# Substitutions in an antibody Fv modelled against a Dabb family protein

The target was a Dabb family protein from Actinomycetes.

Target sequence: MIKRVVLVRTDRPARIDDELARLAGLRGTVPCLRDIEVAADIGGRCLGYDRMFALSFGDAEDIAAWSDHPAHAPLRTTLLRDAELLVFEYRTPTIISQSDTKHLSY

Starting Fv, numbered sequentially along each chain: VH: QVQLQQSGAELVRPGTSVKMSCKAAGYTFTQHWMGWIKQRPGHGLEWIGDIHPGYGEINYNEKFKVKATLTADTSSVTAYMQLSSLTSEDSAIYYCTRILDTKENYWGQGTLVTVSA VL: DIVMTQSPSSLAMSVGQKVTLSCKSSQSLFDSLDGDTLLAWYQQKPGQSPKMLVYFASKRHSGVPDRFIGSGSGTDFTLTISSVQAEDLADYFCQQDYSIPVTFGAGTKLELK

Predicted structure:
């Protein structure tokens, strides 16, 4: 499983929040997105990147399908126009734990 | 097999309005942006705007915000563009397109508008 | 608005010659969200709608011959036709979809001589 975490800094929070709410409303309706998470920072230590969304994909084919999905282009356009982004993409389980892929009985 | 079928050529007088259509087939109309492009000889291609029939959202190029009105009818699976207060500068070929994300390659055949006194 | 500048404005070539078309954008077209460069190349033959040749600066669209090669990054892009064929007589446009308004280059007219 692949997870993309996007941290968002913006001078136009109302526009960004409208788009993030629209994204959150897609949860469970887009086959290539196994999960959608949207959040705001509570710690105040994010260097102004105080919005976050995370998308969970089954594999790289799901990422390609998301790129072709009609909800993708409006989200991308708004983010690139109205925000600064930090994008972190990783394979689950975590990079800190060498996942024991030898789970033979589960 | 996405298909975009545009309405026929228009010969119109200055100061009037014209409304052209773009009938879509082969995809879910309400899930994709429909764009409109103007082409004049010597002026290249100009993006007029786009409409999302599902969200009801519209983006206009500021150059065309007063000139063009974009609408869509989901029951007939058709996008429309109306041009108002026509002048000779509006004489052009107008395309409906799906080219959002620079990965899509679907264009209507074009509607020729000729504005003549 | 992102200005797209193409050169040359026209070019006359013989069949089999290598052609290189230039497109420059007034700002970077790199999409940091998806990791793609949002530049496309189109071919338009007389009396026809434009046809995409290349997307994401370098990816050949389905059915496009191998002689069409897109390259470049940031603000500087090229379309190369490695061995021009008679059927390549057309206008060629670059296009950005990084931001609205979507903008096109003025085009390069390719003529065969």
């Amino acid at each position: 499983m692949i997870k993309r975490v996007v941290l968002v800094r913006t001078d136009r929070p109302a526009r960004i929040d409208d788009e993030l709410a629209r994204l959150a409303g897609l949860r469970g309706t887009v086959p290539c997105l196994r999960d959608i998470e949207v959040a705001a920072d509570i710690g105040g230590r994010c260097l102004g990147y105080d919005r976050m969304f995370a998308l969970s994909f089954g594999d790289a084919e799901d990422i390609a399908a998301w790129s072709d999905h009609p909800a993708h282009a409006p989200l991308r356009t708004t983010l690139l126009r109205d925000a600064e982004l930090l994008v972190f993409e990783y394979r689950t389980p975590t990079i800190i734990s060498q996942s024991d892929t030898k789970h033979l009985s589960y | 097999q996405v298909q975009l079928q545009q309405s026929g050529a228009e010969l119109v007088r200055p100061g009037t309005s014209v409304k052209m259509s773009c009938k879509a087939a082969g995809y879910t109309f309400t899930q994709h942006w429909m764009g409109w492009i103007k082409q004049r000889p010597g002026h290249g291609l100009e993006w007029i705007g786009d409409i999302h029939p599902g969200y009801g959202e519209i983006n206009y190029n500021e150059k065309f915000k007063v000139k063009a009105t974009l609408t869509a009818d989901t029951s007939s699976v058709t996008a429309y563009m109306q041009l108002s207060s026509l002048t000779s500068e509006d004489s052009a070929i107008y395309y409906c397109t799906r080219i959002l994300d620079t990965k899509e390659n679907y264009w209507g055949q074009g509607t020729l508008v000729t504005v003549s006194a | 608005d992102i200005v797209m500048t193409q050169s040359p404005s026209s070019l006359a070539m013989s069949v089999g010659q290598k052609v290189t078309l230039s497109c420059k954008s007034s700002q970077s077209l790199f999409d940091s969200l998806d990791g793609d460069t949002l530049l496309a190349w189109y071919q338009q033959k007389p009396g026809q709608s434009p046809k995409m040749l290349v997307y994401f600066a370098s990816k050949r669209h389905s059915g496009v011959p191998d002689r069409f090669i897109g390259s470049g990054s940031g603000t500087d892009f090229t379309l190369t036709i490695s061995s021009v064929q008679a059927e390549d007589l057309a206008d060629y446009f670059c296009q950005q979809d990084y931001s609205i308004p979507v903008t096109f280059g003025a085009g390069t007219k390719l003529e065969l001589k």

All structures and effects on binding were computed, and none was tested by experiment.

## 1. Light D31I

The light D31I variant's predicted grip on the target was looser than that of the starting design, the initial baseline. Light Asp31, in CDR-L1, had rested against target Leu80, but the variant could not be placed reliably. Isoleucine might seem a natural partner for leucine, so the result suggested that the position needed polarity or an unbranched β-carbon.

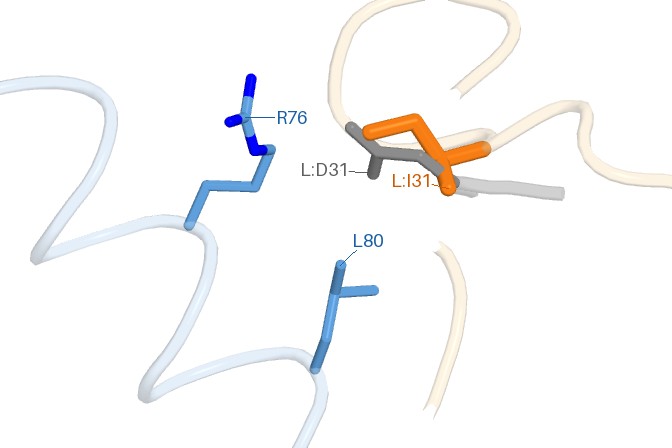
Light D31I near target Arg76 and Leu80, with the old side chain gray, the new one orange and target residues blue. These views use one predicted model apiece and draw its polar contacts as dashes; only those that persist from model to model count as bonds in the text.

## 2. Light L33W

Per the model, light L33W probably impaired recognition of the target severely. Light Leu33 had nestled among target Val6, Arg76, Leu79 and Leu85, a largely nonpolar site between helix and strands. No dependable complex emerged with tryptophan, whose rigid indole was plausibly too large for this space.

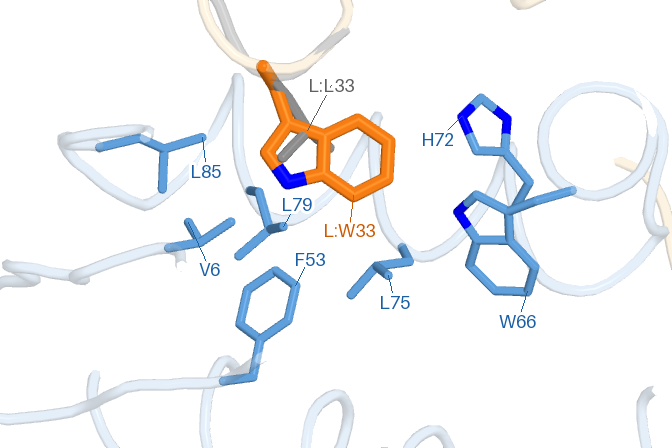
Light L33W with target Val6, Phe53, Trp66, His72, Leu75, Leu79 and Leu85.

## 3. Heavy E57Q/L100Y

The heavy E57Q/L100Y variant, modelled with the target, was seemingly a weaker binder. Neither heavy Glu57 in CDR-H2 nor heavy Leu100 in CDR-H3 had touched the target consistently, and the variant's binding mode was uncertain. The contacts therefore offered no explanation.

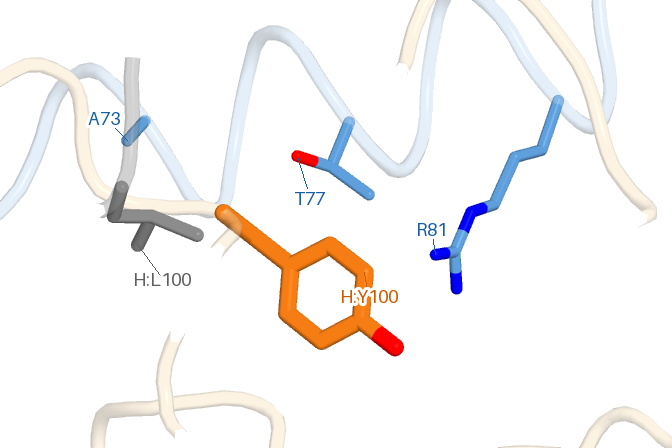
Heavy L100Y beside target Ala73, Thr77 and Arg81.

## 4. Light D34W

With light D34W engineered in, the Fv was predicted to be a much looser partner. Light Asp34, in CDR-L1, had formed a salt bridge with target Arg4 and a hydrogen bond with target His72. The variant had no well-defined placement. Tryptophan removed the charge and added bulk, either of which could have disrupted this polar site.

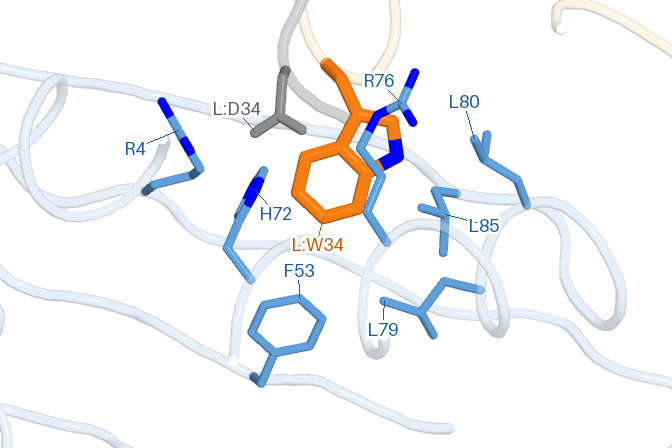
Light D34W amid target Arg4, Phe53, His72, Arg76, Leu79, Leu80 and Leu85.

## 5. Heavy Q31Y

The heavy Q31Y variant's computed hold on the target was looser than before. Heavy Gln31, in CDR-H1, had leaned on target Pro70. Aromatic rings often stack well on proline, but no trustworthy complex was obtained, perhaps because the ring did not fit here.

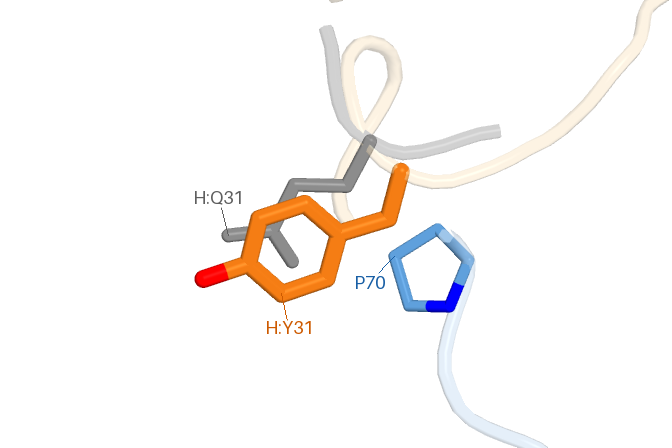
Heavy Q31Y, superimposed on the earlier design's pose, near target Pro70.

## 6. Light D31P/D34P/L38I

According to the model, light D31P/D34P/L38I probably damaged recognition greatly. In the baseline, light Asp31 had met target Leu80, light Asp34 had engaged target Arg4 and His72, and light Leu38 had lain against target Arg76. The variant's position was unresolved. The prolines removed acidic groups and may have distorted CDR-L1, although no substitution could be blamed individually.

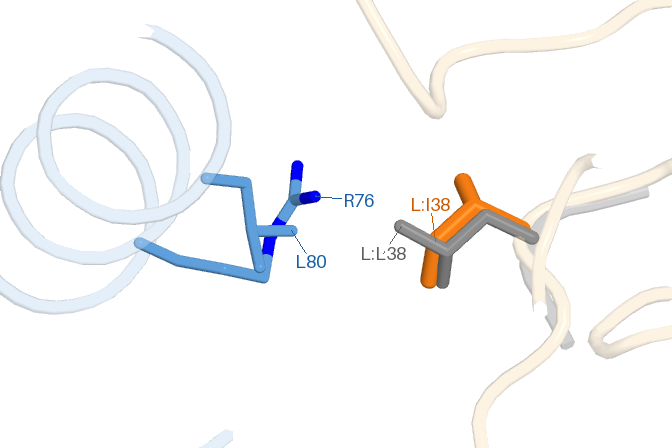
Light L38I, overlaid on the earlier design's pose, with target Arg76 and Leu80.

## 7. Heavy Q31E/E57S and light D34G

Modelled with the target, the variant combining heavy Q31E/E57S and light D34G appeared to be a far weaker binder. It could not be positioned with confidence. Heavy Gln31 had touched target Pro70 and heavy Glu57 had lacked a stable partner, while glycine at light 34 left no side chain for target Arg4 or His72. That loss was a plausible cause, but was not isolated.

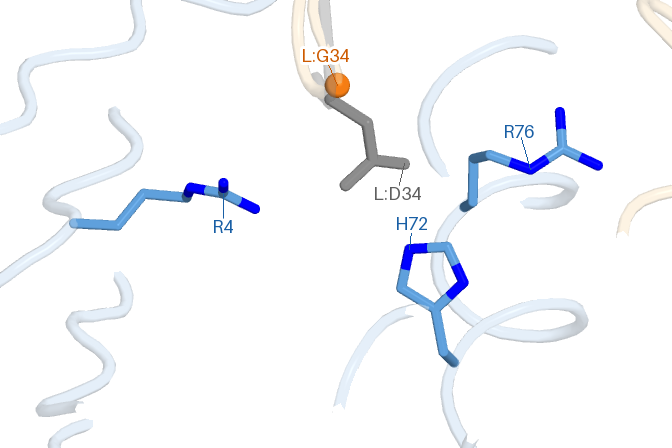
Light D34G, laid over the earlier design's pose, with target Arg4, His72 and Arg76.

## 8. Heavy W33Y

Engineering in heavy W33Y made the Fv a tighter partner in the prediction. Heavy Trp33, in CDR-H1, had only grazed target Pro74, whereas tyrosine sat against it. The smaller ring may have fitted the helix surface better, outweighing a lost contact between heavy Asp101 and target Ala73. This design became the baseline.

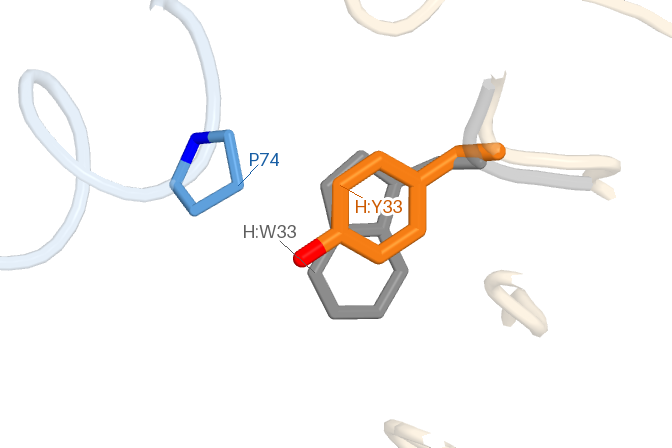
Heavy W33Y next to target Pro74.

## 9. Heavy Q31D and light D31E

With heavy Q31D and light D31E, the predicted grip was tighter than before. Light Asp31 had lain against target Arg76 and Leu80; the longer glutamate kept the leucine contact and formed a salt bridge with the arginine. Heavy Asp31 gave up target Pro70 and only brushed target Arg22 and Pro74.

Elsewhere, heavy Tyr33 shifted from target Pro74 to Thr77, heavy Asp50 paired with target Arg81, and heavy Tyr55 hydrogen-bonded to target Glu19. Light Leu38 and Tyr98 lost contact with target Arg76 and Leu80, respectively. Better charge pairing may have explained the gain, though neither substitution was tested alone. Both were carried forward.

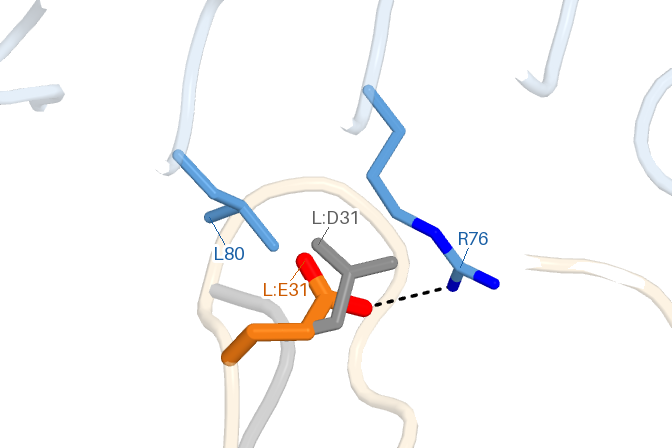
Light D31E with target Arg76 and Leu80.

## 10. Light D36N

Per the model, light D36N probably left recognition intact. Light Asp36, in CDR-L1, had formed a salt bridge with target Arg76, while asparagine only skimmed target Ser67 and Arg76. Target Asp68 exchanged its salt bridge with heavy Lys103 for one with light Lys59 and gained contacts with light Tyr55. The charge at light 36 thus seemed dispensable, and the baseline was retained.

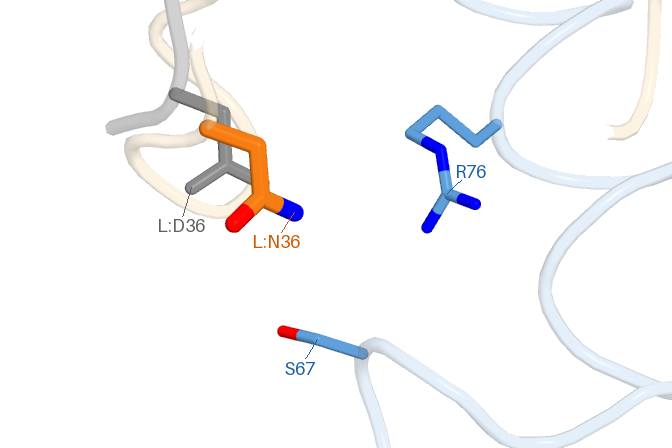
Light D36N near target Ser67 and Arg76.

## 11. Heavy Y55V and light E31D

The variant with heavy Y55V and light E31D was, as modelled, seemingly a much weaker binder. Heavy Tyr55, in CDR-H2, had hydrogen-bonded to target Glu19 and Arg22 and rested on the latter; valine made no lasting contact. Light Asp31 kept target Leu80 but lost the salt bridge to target Arg76, which also parted from light Asp36 and Phe56. New contacts, including a salt bridge from light Asp97 to that arginine, apparently did not compensate. Either shortened side chain could have contributed.

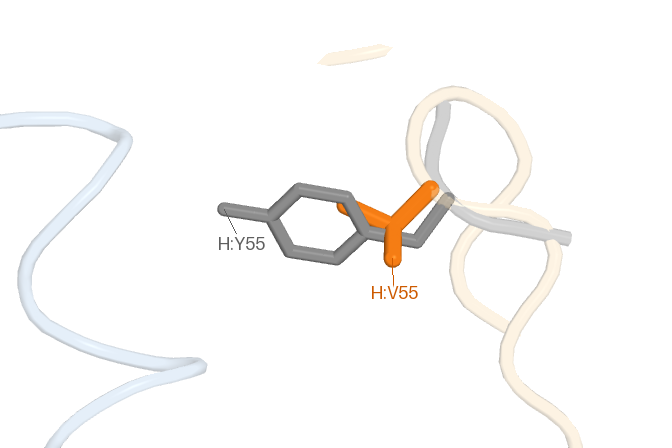
Heavy Y55V, with the old binder laid onto the new pose and no target residue close enough to draw.

## 12. Light S32Y/D34L/F56L

Once light S32Y/D34L/F56L was introduced, the Fv was expected to be a far looser partner. Light Ser32 had been at the fringe of target Leu85 and Val87, light Asp34 had engaged target Arg4, His72 and Arg76, and light Phe56 in CDR-L2 had lain against target Arg76. No reliable complex was found. The effects were inseparable, but loss of the acid at light 34 again accompanied a large decline.

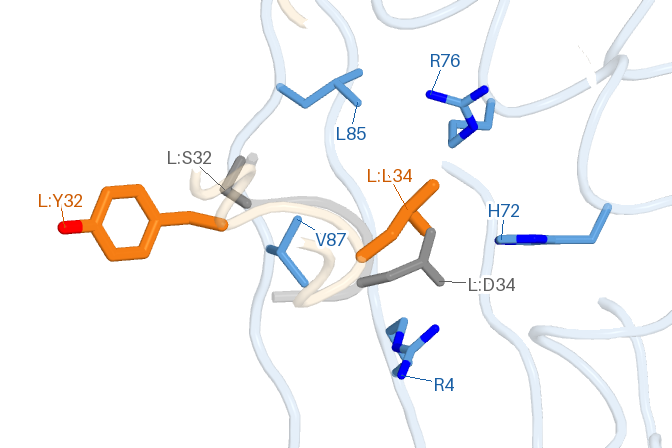
Light S32Y/D34L with target Arg4, His72, Arg76, Leu85 and Val87.

## 13. Light L33R

The light L33R variant's predicted grip was much looser than before. Its placement was uncertain, and arginine would have brought a long, positively charged side chain to the site lined by target Val6, Arg76, Leu79 and Leu85. Together with the tryptophan result, this suggested a preference for a compact nonpolar residue.

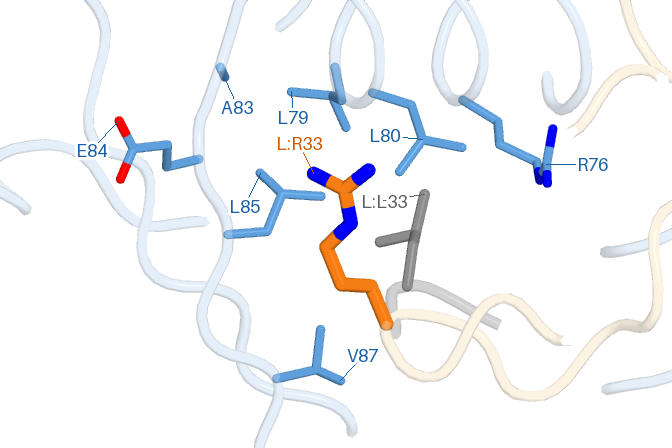
Light L33R among target Arg76, Leu79, Leu80, Ala83, Glu84, Leu85 and Val87.

## 14. Heavy D31S

In the model, heavy D31S probably left recognition about the same. Serine touched target Pro70, replacing the aspartate's marginal contacts with target Arg22 and Pro74. Heavy Tyr55 lost its hydrogen bond to target Glu19, and light Phe56 its contact with target Arg76. A charge at heavy 31 appeared unnecessary, but the baseline kept aspartate.

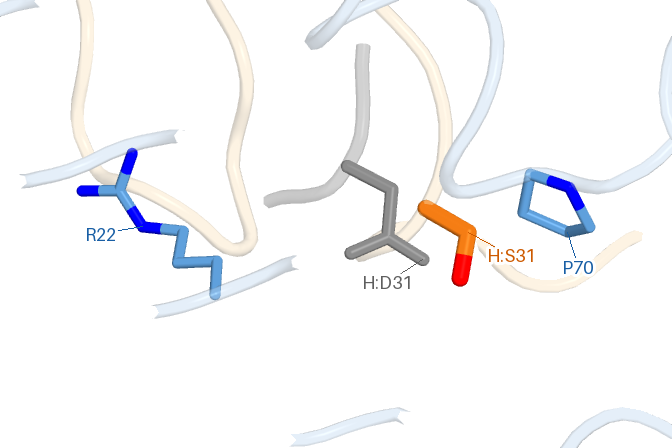
Heavy D31S with target Arg22 and Pro70.

## 15. Light D34E

The light D34E variant, modelled in complex, was seemingly no different as a binder. Glutamate preserved the salt bridges with target Arg4 and Arg76 and the hydrogen bond with target His72, while heavy Lys103 gained a hydrogen bond to target Ser67. The carboxylate thus seemed to matter more than its exact reach. The baseline was unchanged.

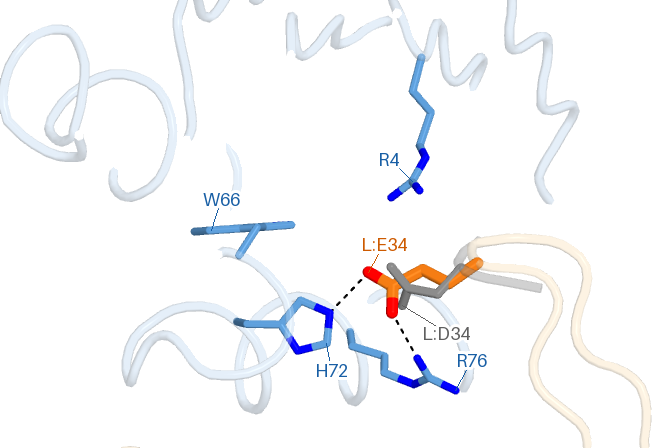
Light D34E with target Arg4, Trp66, His72 and Arg76.

## 16. Heavy K103P

With heavy K103P built in, the Fv was computed to be a tighter partner. Proline, in CDR-H3, stayed against target Asp68 but gave up the lysine's salt bridge. Backbone hydrogen bonds appeared between heavy Leu100 and target Thr77 and between heavy Thr102 and target Arg76. Light Asp36 traded its salt bridge with target Arg76 for a hydrogen bond to target Ser67. Proline may have held the loop in a shape suited to the helix, and this design became the baseline.

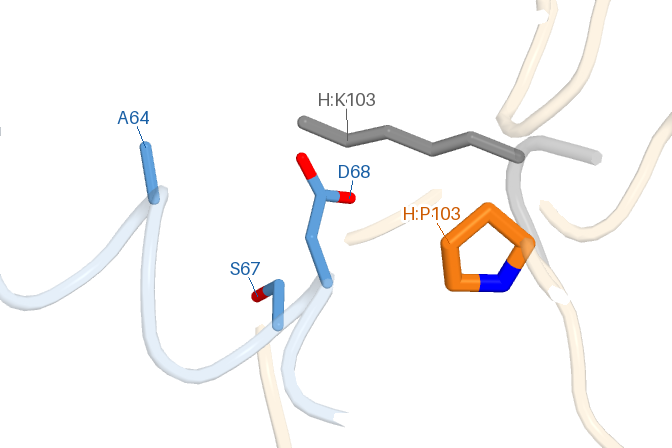
Heavy K103P beside target Ala64, Ser67 and Asp68.

## 17. Heavy I99L/L100V and light D36N

With heavy I99L/L100V and light D36N, the modelled grip was tighter than before. Heavy 99 had no persistent target contact as either residue. Heavy Val100 kept the backbone hydrogen bond to target Thr77 but lost the leucine's packing against it, and light Asn36 gave up the hydrogen bond to target Ser67.

Meanwhile, heavy His32 met target Pro74, heavy Tyr33 met target Arg81, and heavy Asp101 hydrogen-bonded to target Thr77. Light D36N alone had been neutral in an earlier baseline, hinting that the CDR-H3 changes improved the fit, though this was not shown directly. All three were carried forward.

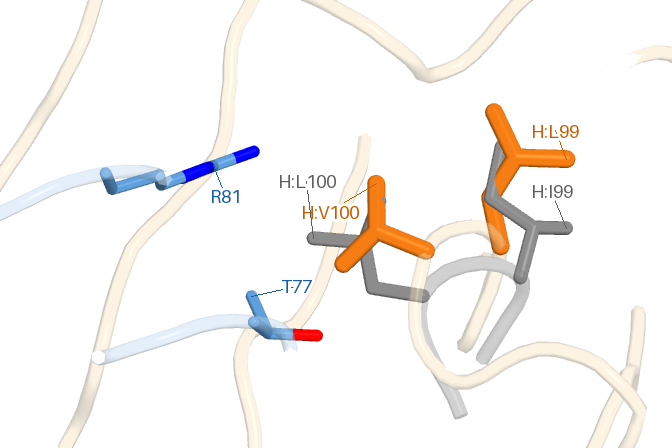
Heavy I99L/L100V with target Thr77 and Arg81.

## 18. Light Y55D

Per the model, light Y55D probably impaired recognition severely. Light Tyr55, a framework residue, had lain against target Asp68 and hydrogen-bonded to it. Aspartate made no sustained contact, being shorter and possibly repelled by the like charge. Heavy His32, Asp101 and Thr102 also lost interactions with target Pro74, Thr77 and Arg76, respectively, suggesting a wider disturbance. The baseline was retained.

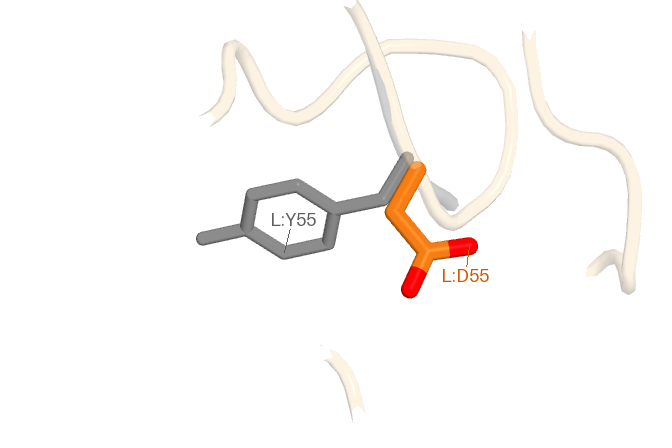
Light Y55D, with the old binder laid onto the new pose and no target residue near enough to show.

## Final design and target preferences

Design 17 was the best overall, with a confidently modelled interface and far better predicted binding than the start. It carried heavy Q31D/W33Y/I99L/L100V/K103P and light D31E/D36N.

Final sequence: VH: QVQLQQSGAELVRPGTSVKMSCKAAGYTFTDHYMGWIKQRPGHGLEWIGDIHPGYGEINYNEKFKVKATLTADTSSVTAYMQLSSLTSEDSAIYYCTRLVDTPENYWGQGTLVTVSA VL: DIVMTQSPSSLAMSVGQKVTLSCKSSQSLFESLDGNTLLAWYQQKPGQSPKMLVYFASKRHSGVPDRFIGSGSGTDFTLTISSVQAEDLADYFCQQDYSIPVTFGAGTKLELK

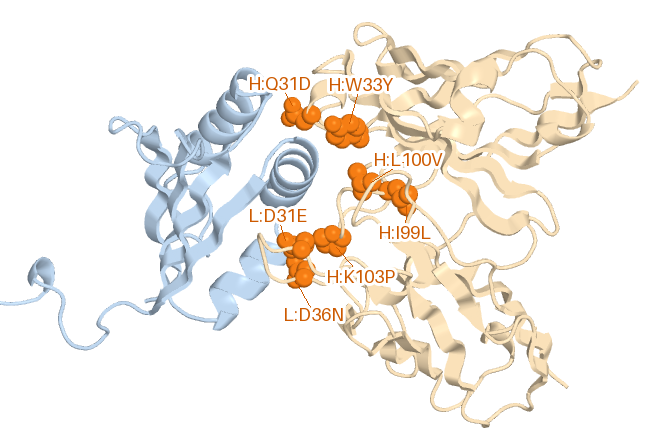
The whole final complex, with the target pale blue, the binder pale orange and side chains that differ from the start as orange spheres.

On the light chain, the predictions favored a compact hydrophobic residue, Leu33, against target Val6, Leu79 and Leu85, and either acid at position 34 facing target Arg4, His72 and Arg76. They also favored light Tyr55 beside target Asp68. Light Glu31, against target Leu80, was supported only in combination.

On the heavy chain, they favored Tyr33 along the helix bearing target Thr77 and Arg81, and Pro103, with CDR-H3 making backbone hydrogen bonds to target Arg76 and Thr77. In the final model, heavy Asp31, Asp50 and Glu57 paired with target Arg22, Arg81 and Arg15, respectively, and heavy Tyr55 hydrogen-bonded to target Glu19. Serine also served at heavy 31.

The predictions argued against large or positively charged residues at light 33, loss of the acid at light 34, aspartate at light 55, isoleucine at light 31 and tyrosine at heavy 31.